Designing a minibinder against a VapC family toxin

A lone tyrosine is the only aromatic residue in this binding site, a mostly helical surface where small and aliphatic residues lie among charged ones. The target was a type II toxin-antitoxin system VapC family toxin from Actinomycetota, or possibly one domain of it.

Target sequence: MRSGRGTRESGMILVDTSVLVHAVGAEHPLREPGRALIEAVGAGTVAATTTVEVLQEFAHVRAQRRTRADAARLTRAYAALFDPLLRVDAEDLDIGLRLFTEHARLGCLDAVLAAASMRRQHITGIASADSAFGAVAEVTWHDLGDPDLGSILGLSV

Starting 86-residue minibinder: MRRRFDRREVKKKVEILEFLFDQGILTPESVRAHLEQLEEVVDESADPDSPFGKRLKDIIERYKDAGDDRIAEAIELLKEVIRERD

This is the structural model for those sequences.
Amino acid sequence: MRSGRGTRESGMILVDTSVLVHAVGAEHPLREPGRALIEAVGAGTVAATTTVEVLQEFAHVRAQRRTRADAARLTRAYAALFDPLLRVDAEDLDIGLRLFTEHARLGCLDAVLAAASMRRQHITGIASADSAFGAVAEVTWHDLGDPDLGSILGLSV
Amino acid sequence: MRRRFDRREVKKKVEILEFLFDQGILTPESVRAHLEQLEEVVDESADPDSPFGKRLKDIIERYKDAGDDRIAEAIELLKEVIRERD
């Protein structure tokens, strides 16, 4: 039976910096979607991870908006939540740099993240508020702002 | 190779629960689900009958079916146990 529960358990997604920032950030239309996704990861209903590089970017962004101590505390919590993190390697970088040169809207960190998702069969997509991911044909972008995101990712109500 | 769950893994799970609760990311129902998961981890660990393991299980069992108004209390007790051991 194709409509069973199997689709949401066959792989995992990557989350990017935008998700992490919105989930703990100021009031914003994307805060509640971010919080719901992070809660689902914590509860085990969505399989997700991220990278050290994404966490470093989160810490940088958060420290500029709050304090360095606050940024470090939340970054450690996210590292624990997403453990084990996806290790980025030199081949991810090489492929990511090609995407970076080909896609003007894609930052370098995001390009390498996209490459990391493309290279791993068990990574089924990237959750992000950044529509630049939608330009990369080989990447499945899960728009954090999509009202159907919960249904698509199999989040419990 | 199968890794044993240890006290550091329990501490990590309690810290995740604290984080999500402090940020307002959890519902009370979700907290109970986390406590049940934590109980399974403690039961499968190297020494669930140690003083540390017994204390954690006592807190978890006391609160996993408690009303919503008691969940914050459970988190505070768990935080005290993991912080005082370090």

All structures and binding effects described here were computed, not measured. The binder met the target through its first two helices and the loop between them. Each mutant was built on, and compared with, the best design so far, called the reference.

Mutant 1. The binder received two replacements, E15L in helix 1 and Q37Y in helix 2. E15 had no steady target contact, while Q37 hydrogen-bonded to the backbone of target A43. The pair appeared to improve predicted binding and was carried forward. L15 also made no steady contact, but Y37 lay against target G42, A43 and G44, and binder H34 traded its contact with G42 for a hydrogen bond to target E39. A flat ring plausibly suits a patch with so little side-chain bulk, although neither replacement was tested alone.

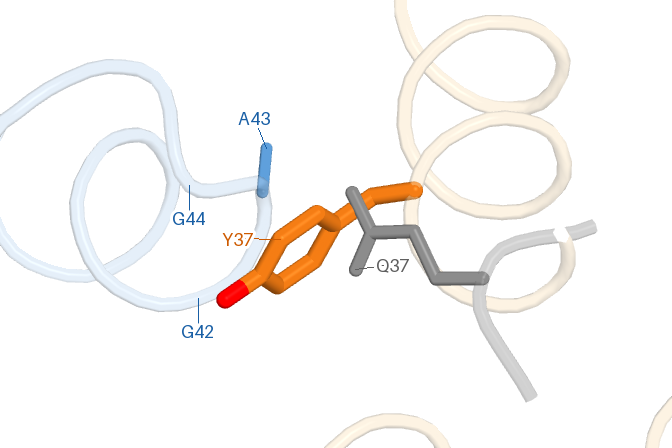
Q37Y beside target G42, A43 and G44, with the old side chain in gray, the new one in orange and target residues in blue. These views use one predicted model apiece and draw its polar contacts as dashes; the text counts only contacts that most of the models share.

Mutant 2. F19M replaced a helix 1 ring that rested on target L74, A77 and Y78. For this binder, the predicted association was strongly disfavored relative to the reference. M19 still reached A77 and Y78 but lost L74, and the pose shifted, costing binder T27 and H34 contacts with target E39. A flexible chain probably could not fill this hydrophobic patch as the ring had.

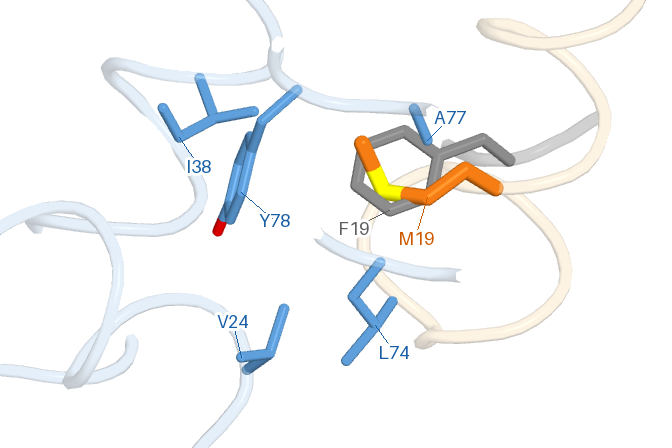
F19M with target V24, I38, L74, A77 and Y78.

Mutant 3. Q23R altered a helix 1 residue that touched target V24 and L74 and made a backbone hydrogen bond with target R35. When it was introduced into the reference, predicted binding was greatly weakened. The binder could no longer be placed reliably, so any explanation is tentative, but the new positive charge may have been repelled by nearby target R73.

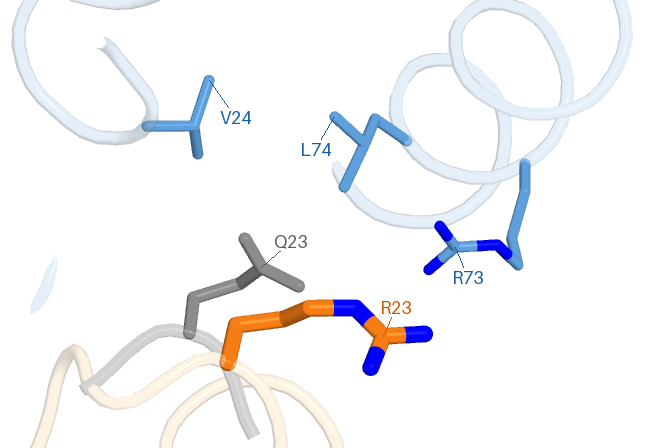
Q23R with target V24, R73 and L74.

Mutant 4. L26M changed a loop residue that only grazed target E39. The computed consequence was much weaker binding. M26 likewise grazed E39, but its binder neighbor T27 lost its hydrogen bonds to that glutamate. The direct contacts of position 26 do not explain the loss; the leucine may have helped hold the loop in shape.

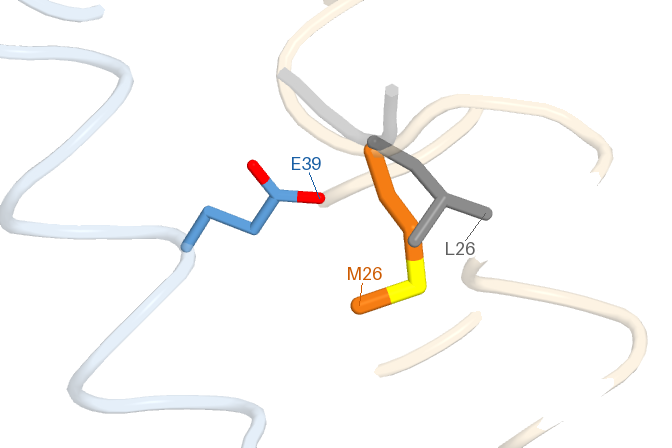
L26M beside target E39.

Mutant 5. S30M replaced a helix 2 serine that hydrogen-bonded to target E39. In the model, this replacement appeared to impair binding. M30 leaned on E39 without a hydrogen bond, and binder T27 lost its hold on the same residue. A carboxylate is well served by hydroxyl donors, so the methionine likely removed one partner and displaced another.

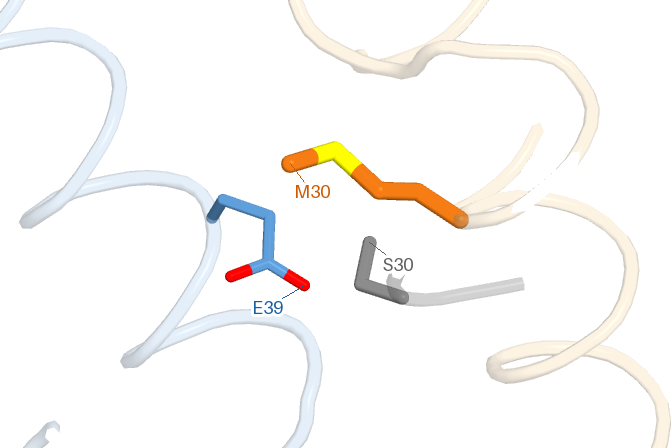
S30M beside target E39.

Mutant 6. Y37H changed the ring that covered target G42, A43 and G44. For this binder, the replacement was predicted to hinder binding. H37 merely brushed A43, and the hydrogen bonds from binder T27 to target E39 disappeared. The smaller, more polar ring seemingly could not span the patch, which supports a role for the tyrosine in mutant 1.

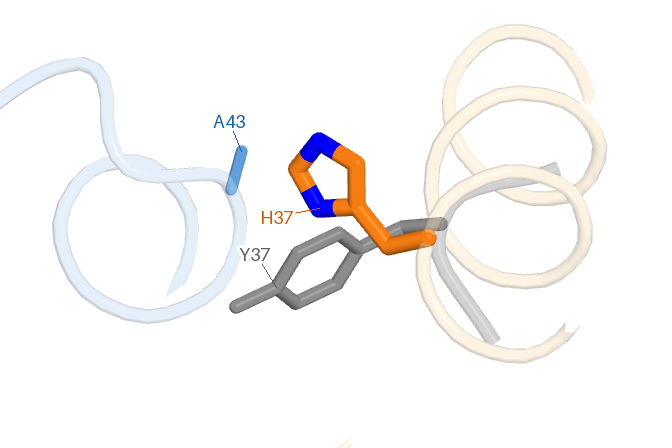
Y37H beside target A43, with the old binder superimposed on the new pose.

Mutant 7. I16M in helix 1 was combined with G24W in the loop. I16 sat against target A80 and L81, and G24 lightly touched target R35. Together they appeared to impair predicted binding severely, and no dependable pose emerged. Glycine permits turns that a bulky tryptophan resists, and methionine reaches farther than isoleucine, so either or both could have been responsible.

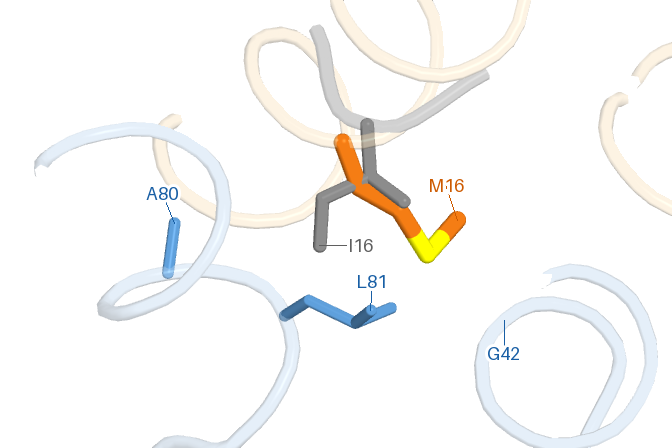
I16M with target G42, A80 and L81.

Mutant 8. L20A shortened a helix 1 side chain that had only glancing contact with target I38, E39 and G42. The modelled association was heavily disfavored relative to the reference, and the binder's position became uncertain. Such light contacts hardly account for so large an effect. The leucine may have filled space between the binder's own helices and the target, supporting the residues around it.

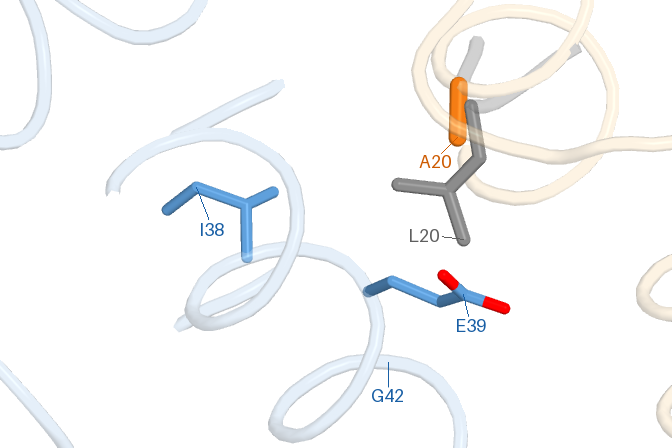
L20A with target I38, E39 and G42.

Mutant 9. Q23E returned to the glutamine that touched target V24 and L74 and bonded through its backbone to target R35. With this replacement, predicted binding was improved, and the mutant became the reference. E23 kept those contacts and added a salt bridge to target R73. Glutamate has nearly the shape of glutamine, so the gain probably came from charge, a reading that also fits the loss with arginine in mutant 3.

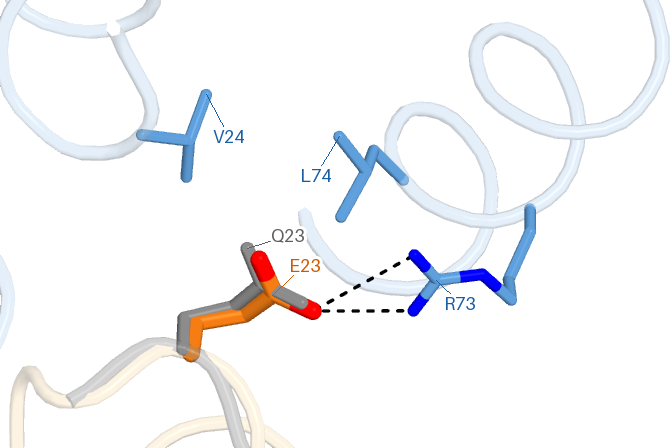
Q23E with target V24, R73 and L74.

Mutant 10. I25V trimmed a loop residue that nestled against target R35, I38 and E39. The predicted consequence was sharply weakened binding. V25 retained R35 and E39 but no longer reached I38. Valine is only one carbon smaller, which suggests that the tip of the isoleucine supplied an important hydrophobic contact.

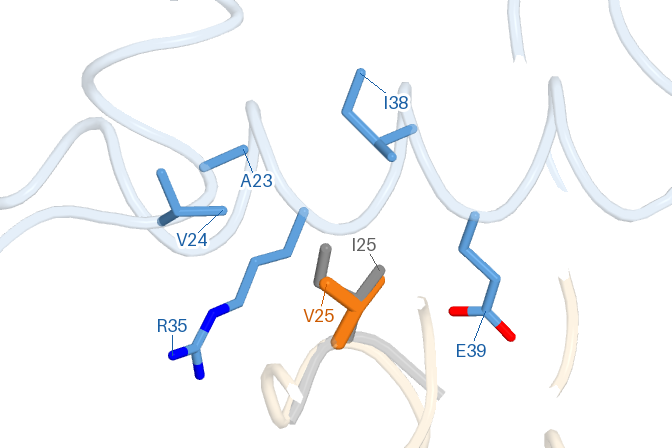
I25V with target A23, V24, R35, I38 and E39.

Mutant 11. I16V made the same trim in helix 1, where the isoleucine in the current reference contacted only target L81. As modelled, it appeared to enhance binding, and it was carried forward. V16 touched both A80 and L81, perhaps because the shorter side chain let the helix settle more snugly. The same chemical change thus had opposite predicted effects in two different surroundings.

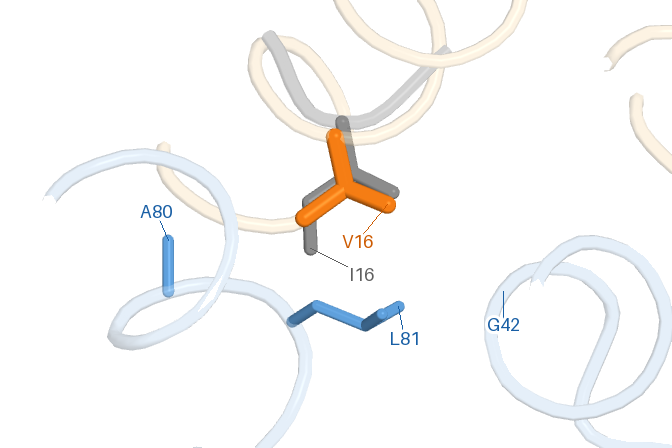
I16V with target G42, A80 and L81.

Mutant 12. L20F enlarged the leucine that skimmed target I38, E39 and G42. For this binder, the replacement was predicted to hinder binding greatly. No reliable placement was found, leaving the cause open, though the ring may have been too bulky. Taken with L20A, this suggested a space closely matched to leucine.

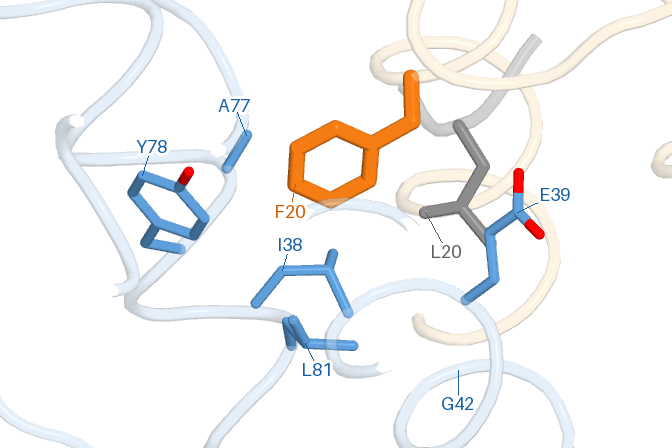
L20F with target I38, E39, G42, A77, Y78 and L81.

Mutant 13. R2E reversed a charge near the binder's N terminus, at a loop position with no steady target contact. It appeared to have essentially no effect on predicted binding and was not kept. E2 also stayed clear of the target, so its charge presumably had little to act on.

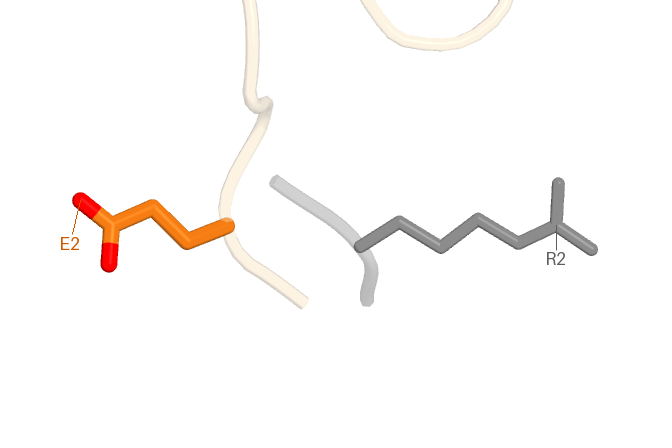
R2E with the old binder superimposed on the new pose and no target residue near enough to draw.

Mutant 14. F19V put a small branched side chain in place of the ring on target L74, A77 and Y78. The predicted association was strongly disfavored relative to the reference. V19 touched R73, L74 and A77 but lost Y78, and the pose moved. Binder D22 gained a salt bridge to R73, while E23 lost its own and T27 lost contacts with target E39. As with methionine, being hydrophobic was apparently not enough to hold the binder in register.

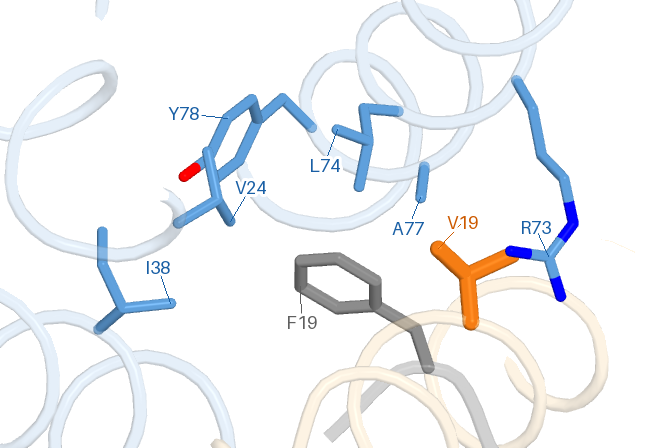
F19V with target V24, I38, R73, L74, A77 and Y78.

Mutant 15. E40D in helix 2 was paired with D58A in helix 3. E40 formed a salt bridge with target R5, and D58 had no steady target contact. When both were introduced, predicted binding was left essentially unchanged, and the reference stood. D40 lost the bridge and only brushed target R2, while A58 made no steady contact. A bridge to a loop near the target's terminus may be worth little, unless D58A offset its loss.

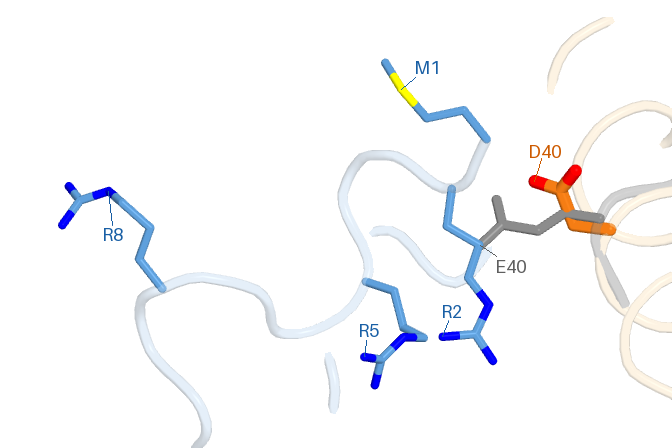
E40D with target M1, R2, R5 and R8.

Mutant 16. F19Y added a hydroxyl to the ring lying on target L74, A77 and Y78. The computed consequence was far weaker binding, with no trustworthy pose. The hydroxyl may have lacked room or a polar partner. Along with methionine and valine, this pointed to a need for both the shape and the nonpolar edge of phenylalanine.

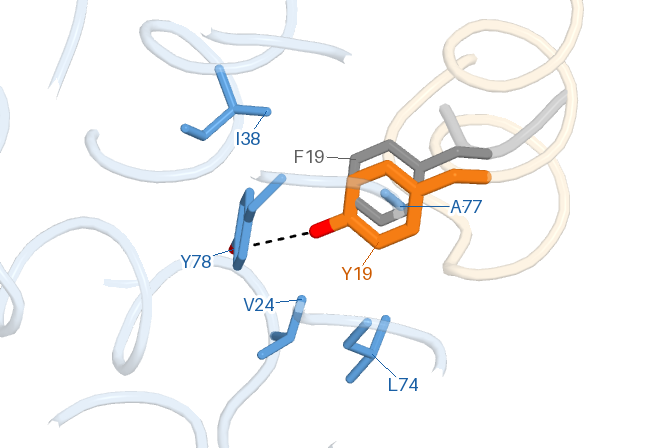
F19Y with target V24, I38, L74, A77 and Y78.

The best design overall was mutant 11, carrying E15L, Q37Y, Q23E and I16V. Its predicted binding was far better than that of the starting design, and its interface was modelled with confidence.

Final sequence: MRRRFDRREVKKKVLVLEFLFDEGILTPESVRAHLEYLEEVVDESADPDSPFGKRLKDIIERYKDAGDDRIAEAIELLKEVIRERD

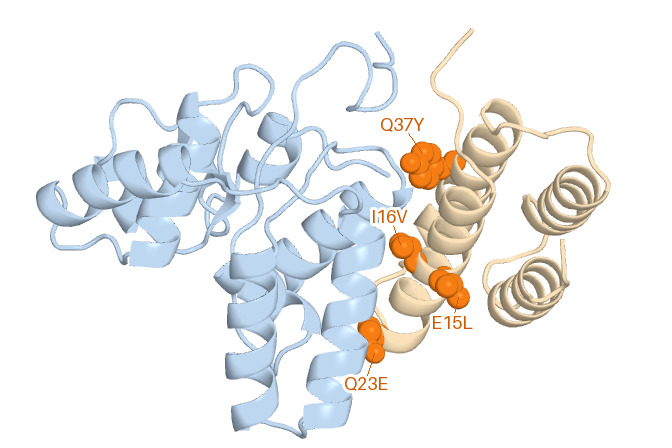
The final complex, with the target in pale blue, the binder in pale orange and side chains that differ from the start as orange spheres.

The predictions favored a closely fitted hydrophobic center: binder F19 on target L74, A77 and Y78, I25 reaching target I38, the compact V16 on target A80 and L81, and leucine at binder position 20. Around it, they favored glutamate at position 23 facing target R73, a tyrosine at 37 over target G42 to G44, and hydrogen-bond donors for target E39, supplied by T27, S30 and H34. Binder K12 also formed a salt bridge with target D83, though its value was not tested.

They disfavored every substitute tried for F19 or L20, a positive charge at 23, a shorter side chain at 25, methionine at 26 or 30, histidine at 37, and I16M combined with G24W. Binder positions 2, 40 and 58 seemed more tolerant, although the last two were changed only together. Above all, the predictions favored matching each side chain's size to its place on the target while preserving the hydrogen bonds around target E39.